Q: The target is a MIP18 family-like domain-containing protein, with this sequence: MTAMPDPDAIRHALRRVIDPEVGMNIVDLGLIYRIECGPGTVHIDMTMTSPACPLADVILDEIDAVLDPLLPPEIDIRVDVVWEPPWSPDMMASDARDHFGWNR

The starting minibinder has this sequence: PSPMDELVRKIEEVEARAPEEHKPAMRELVNDAIELGRMVENGLSINDALDRMWDVFDRHMAEHESRELHQYLDEAFLLFMVFRKKVLDNQ

Folding the sequences together gives this model.
């Protein structure tokens, strides 16, 4: 029987993935554009703070490390790095914006 | 040495990753940060330098129309916000 993964649980778990250059989780940074869950599938669209980010592989590896133990092994997880819309600081969660004083 | 030296290094790392066509614009941003560091060494308060650095970013973002360059400017600005938070928290 194939589980229906919960996108809210996945989003919550992704808060454990930290962008090491910024020191903030990737959800609050606004890097997660979409989480779609279907029968036996999880599809995540995400971005990076720049197109040549040298930490992309580190972050993708951490996503796998966080999600693999939470999901049955038969779940197909697909993470696509997308560049539209380009990331901007306005995409950060309100808590993250307050943390950095972005509202100025 | 300037307290701004860490910020200069962070922006230089972004410049190094930018495409060659955008490195001159990123170098202009680096040079503005270096100048503010020099002003701090000569008596400008760090808080005033941080306010001026914010204005520097606003100017560079307004002067350039390239969407690709803006991704690097936005990354540098995020690193500036991280640096600024660290400085302000240590006061």
């Amino acid at each position: 029987m194939t589980a229906m993964p919960d996108p809210d649980a996945i989003r919550h778990a992704l808060r454990r993935v930290i962008d090491p250059e910024v020191g903030m989780n990737i959800v609050d940074l606004g890097l997660i554009y979409r989480i779609e869950c279907g029968p036996g599938t999880v599809h995540i669209d995400m971005t990076m703070t720049s197109p040549a980010c040298p930490l992309a592989d580190v972050i993708l590896d951490e996503i796998d490390a966080v999600l693999d133990p939470l999901l049955p092994p038969e779940i197909d997880i697909r993470v696509d790095v997308v560049w539209e819309p380009p990331w901007s600081p306005d995409m950060m969660a309100s808590d993250a914006r307050d943390h950095f004083g972005w509202n100025r | 040495p300037s307290p701004m030296d860490e910020l200069v290094r962070k922006i230089e790392e972004v410049e190094a990753r930018a495409p060659e066509e955008h490195k001159p614009a990123m170098r202009e941003l680096v040079n503005d940060a270096i100048e503010l560091g020099r002003m701090v060494e000569n008596g400008l308060s760090i808080n005033d330098a941080l306010d001026r650095m914010w204005d520097v970013f606003d100017r560079h973002m307004a002067e350039h129309e390239s969407r690709e360059l803006h991704q690097y400017l936005d990354e540098a600005f995020l690193l500036f916000m991280v640096f600024r938070k660290k400085v302000l928290d240590n006061q």

A: Every structure and every effect on binding discussed here is computed, not measured.

Q: Is this design a worse binder after K85N?

A: Yes, it is predicted to bind worse. Lys85, in binder helix 4, rests against the target's His99 and Phe100. Asparagine may be too short to reach them, though the variant has no reliable pose to confirm that.

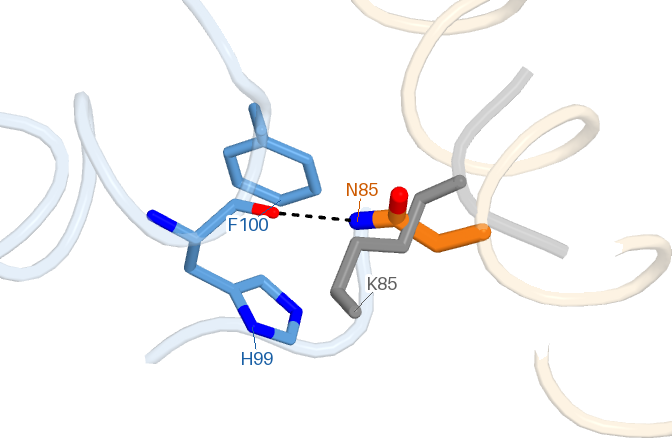
K85N beside His99 and Phe100, with the old side chain gray, the new one orange and target residues blue. Each close-up shows one of several predicted models, with close polar atoms joined by dashes; the text goes by what most predictions agree on, which may be fewer bonds.

Q: Does Q71F make it a weaker binder?

A: Yes, weaker in the prediction. Gln71 in helix 4 lies against target Pro51 and Pro86. Aromatic rings often stack well on proline, but this complex is not modelled with confidence, so the ring may be too bulky here.

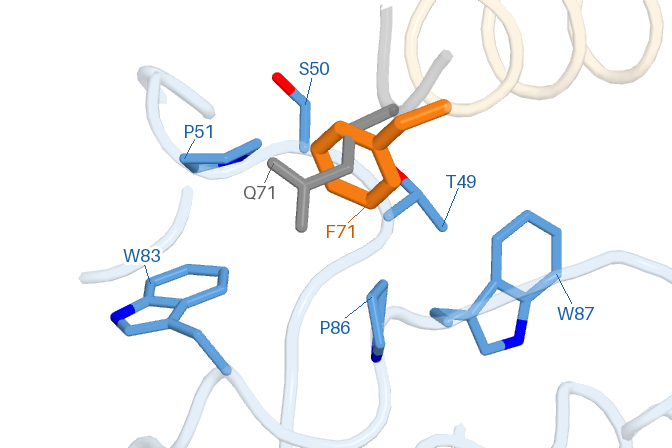
Q71F with target residues including Pro51, Trp83, Pro86 and Trp87.

Q: Is the R67H variant stronger or weaker than its parent, the starting design?

A: Weaker, as computed. Arg67 in helix 4 forms a salt bridge with target Glu84. Histidine's placement is uncertain, but a shorter, mostly neutral side chain probably cannot replace that pairing.

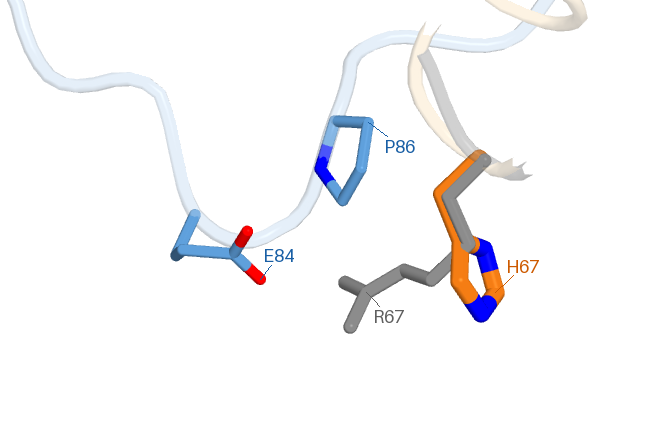
R67H overlaid on the parent's pose, with target Glu84 and Pro86.

Q: Were the binder to carry E75Q, how would it fare?

A: It is predicted to fare better, and becomes the parent. Glu75 in helix 4 hydrogen-bonds to target Ser50 but sits near the similarly negative Glu21. Gln75 stays against Ser50 and hydrogen-bonds to target Glu21 and Thr49. Turning repulsion into a hydrogen bond plausibly outweighs the accompanying loss of binder Lys85's contact with target Phe100.

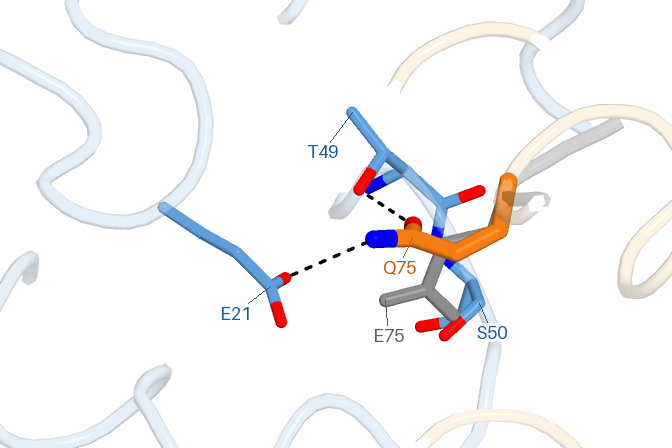
E75Q with target Glu21, Thr49 and Ser50.

Q: Does this new parent bind worse after Y72M?

A: Yes, it is expected to. Tyr72 in helix 4 leans on target Pro51. The variant yields no dependable pose, but flexible methionine may be a poor substitute for a flat ring against proline.

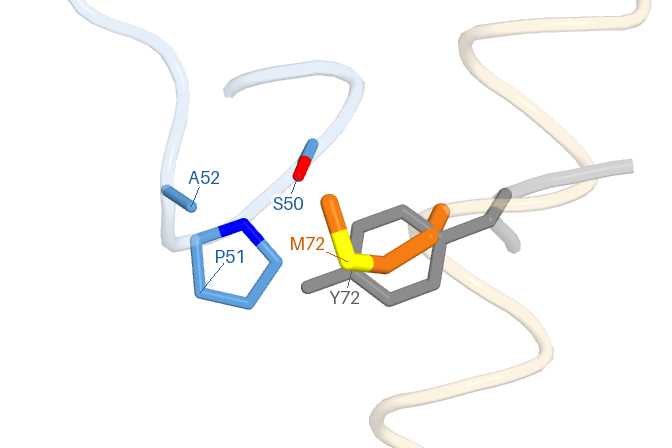
Y72M with target Ser50, Pro51 and Ala52.

Q: Does D58Y weaken binding?

A: No, predicted binding is stronger, so the parent now carries E75Q/D58Y. Asp58 in helix 3 has a salt bridge with target Arg104, which Tyr58 only grazes, while binder Trp54 gains a contact with target Gly101. These contacts do not readily explain the improvement.

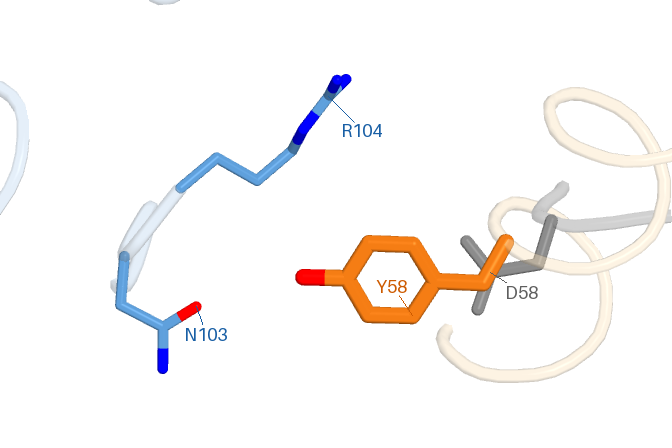
D58Y with target Asn103 and Arg104.

Q: Is the M81I variant stronger or weaker than that parent?

A: Far weaker, by prediction. Met81 in helix 4 nestles among target Pro89, Phe100 and Trp102. Isoleucine is also hydrophobic, but it branches near the backbone and may not thread between those rings. Its own contacts remain unresolved.

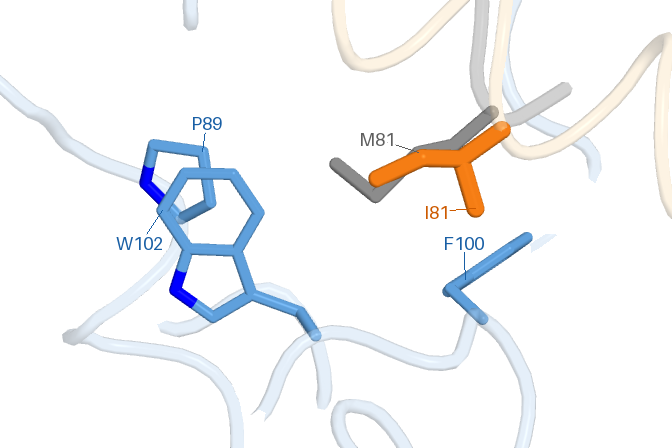
M81I with target Pro89, Phe100 and Trp102.

Q: How would the binder fare with K85Y?

A: Much worse than the parent, as modelled. Lys85 now touches just His99 on the target, and tyrosine gives no trustworthy pose. Since both a small amide and a large ring lose ground, lysine's flexible reach or its charge may matter.

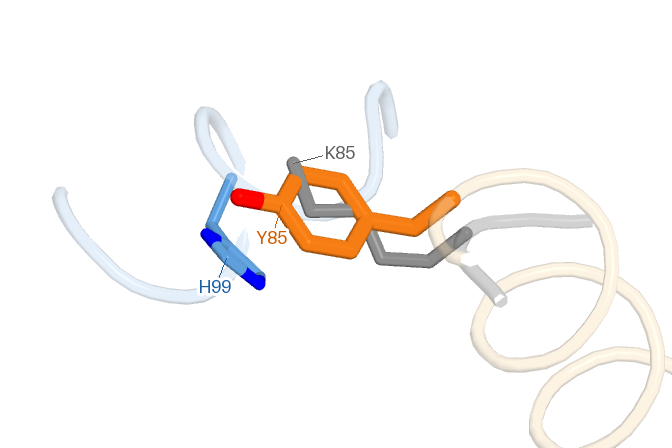
K85Y with target His99.

Q: Is it a worse binder after L78S?

A: Yes, it is predicted to bind far worse. Leu78 in helix 4 fills a largely nonpolar patch formed by target Val22, Thr49 and Trp87. No clear pose emerges for the variant, but small, polar serine would presumably leave that patch uncovered.

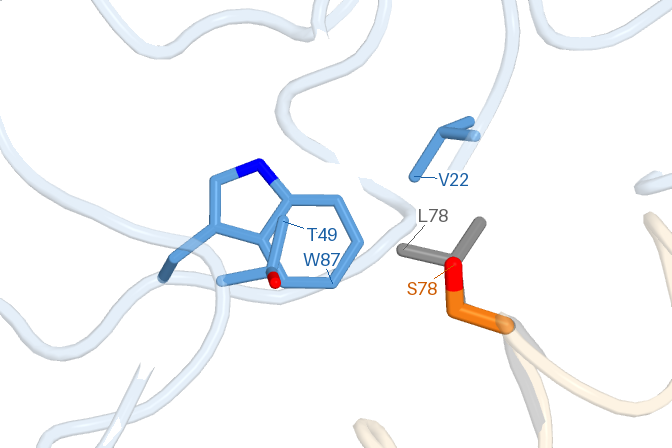
L78S overlaid on the parent's pose, with target Val22, Thr49 and Trp87.

Q: Does R17V make it a weaker binder?

A: Yes, computed binding is much weaker. Arg17 reaches from helix 1 to target Ala52. Valine is short and less suited to helices, and either could contribute, though the variant's bound arrangement is uncertain.

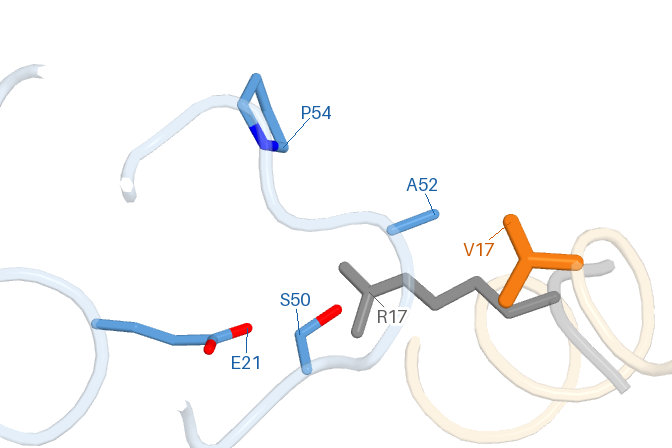
R17V with target Glu21, Ser50, Ala52 and Pro54.

Q: Is the L78M design stronger or weaker than the parent?

A: Far weaker in the prediction, with no reliable pose. Methionine keeps the hydrophobic character, which suggests that target Val22, Thr49 and Trp87 also call for leucine's branched shape.

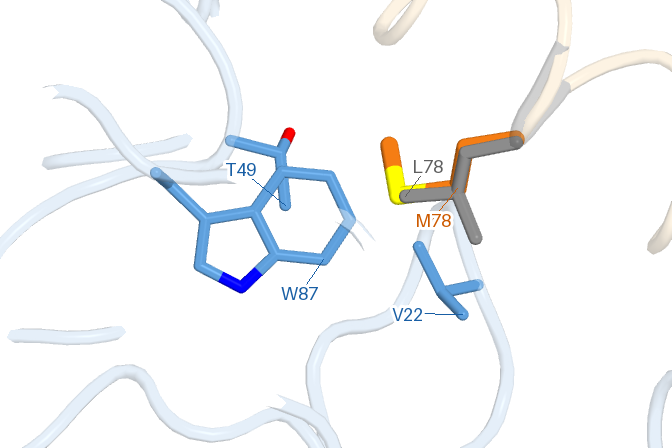
L78M overlaid on the parent's pose, with target Val22, Thr49 and Trp87.

Q: Were it to carry R84K, how would it compare?

A: It is expected to do much worse. Arg84 in helix 4 only brushes target Phe100, and lysine keeps the charge, yet the variant cannot be placed with confidence. So slight a contact does not explain so large a drop.

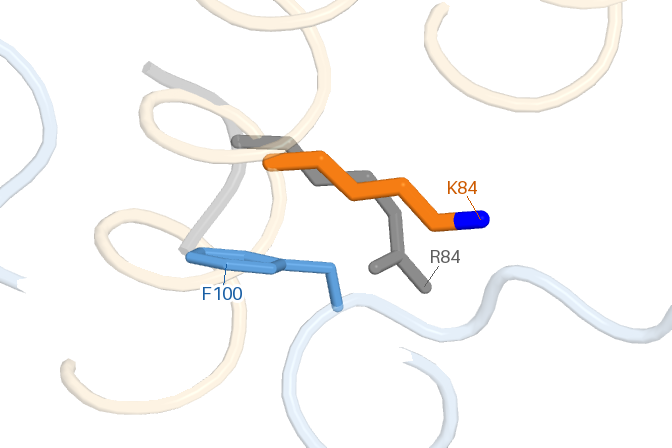
R84K with target Phe100.

Q: Does it bind worse than the parent after L78A?

A: Yes, far worse, as computed. Alanine favors helices, so the likelier problem is that its methyl group cannot span target Val22, Thr49 and Trp87 as leucine does. The new contacts are undetermined.

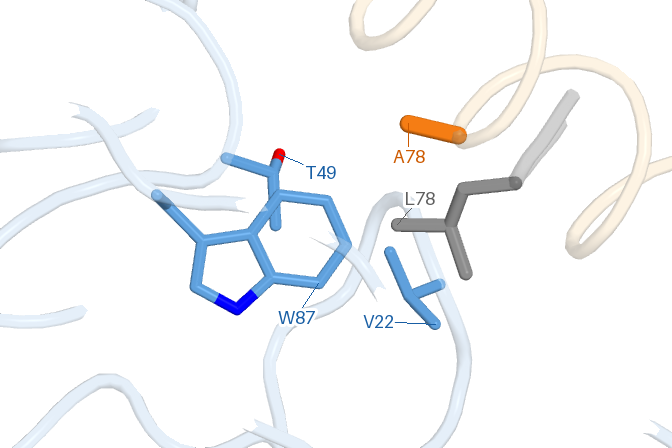
L78A with target Val22, Thr49 and Trp87.

Q: Does W54H weaken the binder?

A: Yes, predicted binding falls sharply. Trp54 in helix 3 lies against target Gly101. Glycine leaves the backbone accessible to a broad ring, and the smaller, more polar histidine may cover it poorly, though no firm pose shows this.

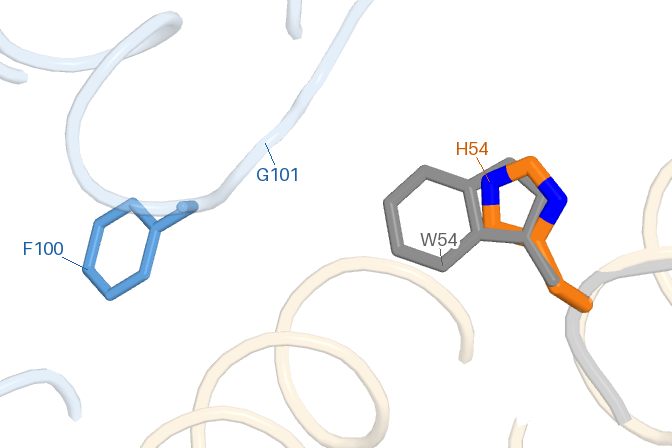
W54H with target Phe100 and Gly101.

Q: Is the R17E variant stronger or weaker?

A: Weaker, as modelled. Glu17 touches target Ala52 just as Arg17 does, which may be why it costs less than valine. The loss could come from adding negative charge near target Glu21.

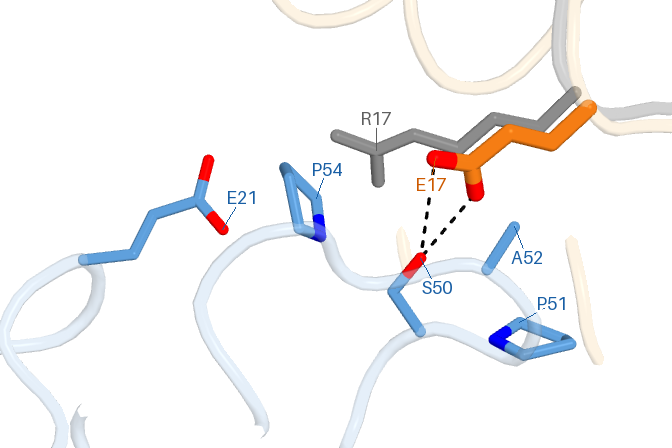
R17E with target Glu21, Ser50, Pro51, Ala52 and Pro54.

Q: How would a V82W design fare against the target?

A: Far worse than the parent, by prediction. Val82 in helix 4 fits against target Val22 and Phe100. Tryptophan gives no convincing pose and probably overfills that space.

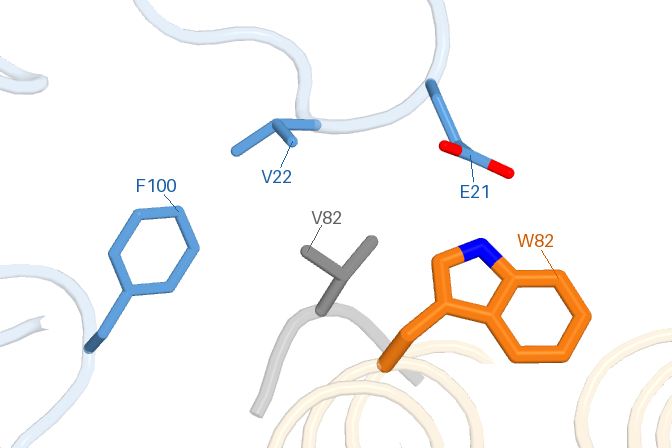
V82W overlaid on the parent's pose, with target Glu21, Val22 and Phe100.

Q: Is it a worse binder after D74N?

A: No, it is predicted to bind far better, and the parent becomes E75Q/D58Y/D74N. Asn74 in helix 4 touches target Ser88 and Pro89, as Asp74 does, so the contact changes lie elsewhere. Binder Tyr58 gains a hydrogen bond to target Trp102, binder Phe77 meets Pro89, and binder Trp54 trades Gly101 for Arg104. A neutral amide may be easier to bury than a carboxylate, letting the surrounding residues settle.

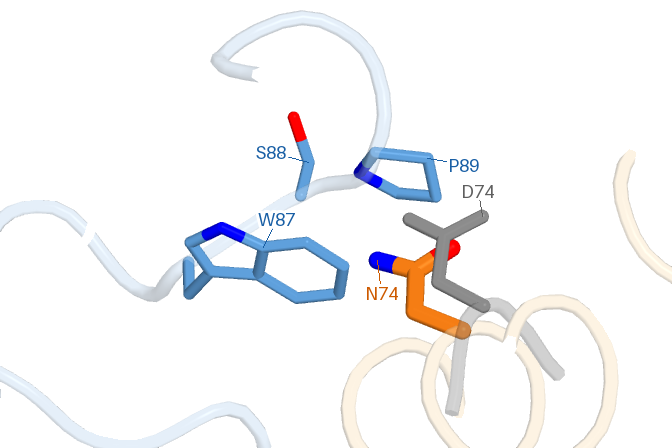
D74N with target Trp87, Ser88 and Pro89.

Q: Does L78H make this parent weaker?

A: Yes, much weaker in the prediction. Leu78 now contacts target Leu29 as well as Val22, Thr49 and Trp87. Histidine's position is unresolved, but a flat, polar ring seems to match neither the shape nor the chemistry of this patch.

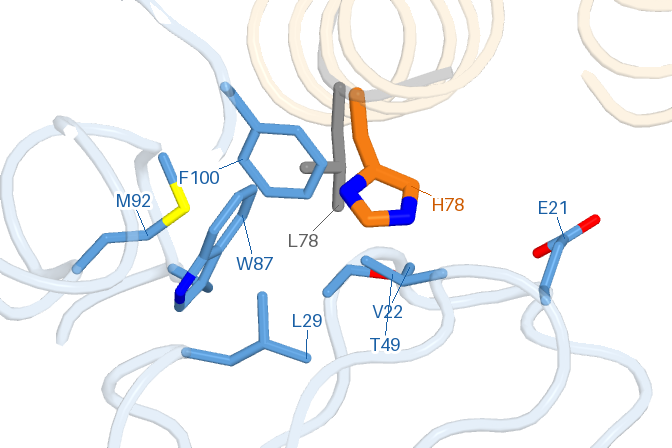
L78H overlaid on the parent's pose, with target residues including Val22, Leu29, Thr49 and Trp87.

Q: Is the R67L variant stronger or weaker than the parent?

A: Far weaker, as computed. Arg67 pairs with target Glu84 and rests on Pro86, whereas Leu67 makes no consistent contact. Binder Arg17 also loses the salt bridge it makes with target Glu21 in this parent. Together with R67H, this suggests that position 67 needs a long, positive side chain.

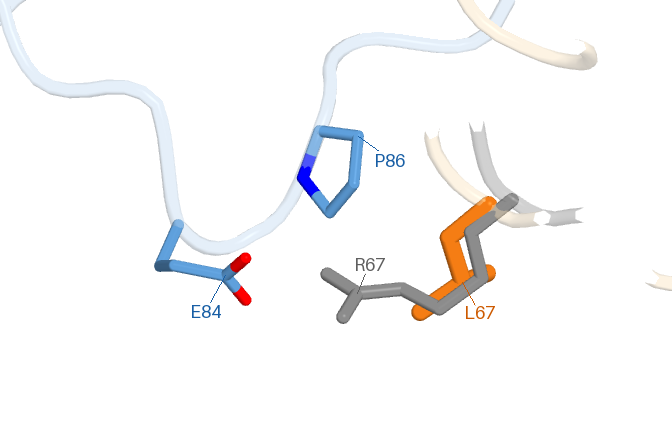
R67L with target Glu84 and Pro86.

Q: Which design comes out best overall?

A: E75Q/D58Y/D74N, which has a confidently modelled interface and is predicted to bind far better than the start. Its sequence is: PSPMDELVRKIEEVEARAPEEHKPAMRELVNDAIELGRMVENGLSINDALDRMWDVFYRHMAEHESRELHQYLNQAFLLFMVFRKKVLDNQ

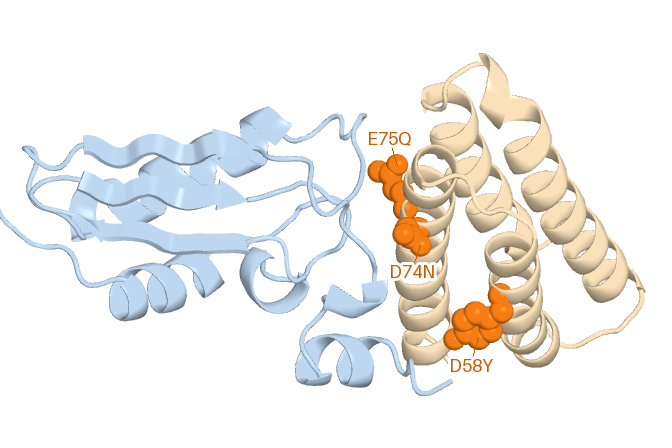
The whole final complex, with the target pale blue, the binder pale orange and the E75Q/D58Y/D74N side chains as orange spheres.

Q: What does this target want from a binder?

A: The predictions favor a closely fitted hydrophobic face on binder helix 4: Leu78 against target Val22, Leu29, Thr49 and Trp87, flexible Met81 against Phe100 and Trp102, and compact Val82 against Val22 and Phe100. Beside that face, they prefer neutral amides to acids at binder positions 74 and 75, and glutamine to phenylalanine at 71.

They also favor large aromatics at binder positions 54 and 58, facing target Trp102 and Arg104, and keeping binder Tyr72. Long, positive binder side chains complete the interface, with Arg67 paired to target Glu84, Arg17 to Glu21, Lys85 against His99, and Arg84 hydrogen-bonded to the Phe100 backbone in the final design.

The predictions argue against shrinking position 78 or making it polar, crowding position 82, and removing the positive charge at 17 or 67. Even edits that look conservative, such as L78M, M81I and R84K, carry large predicted costs.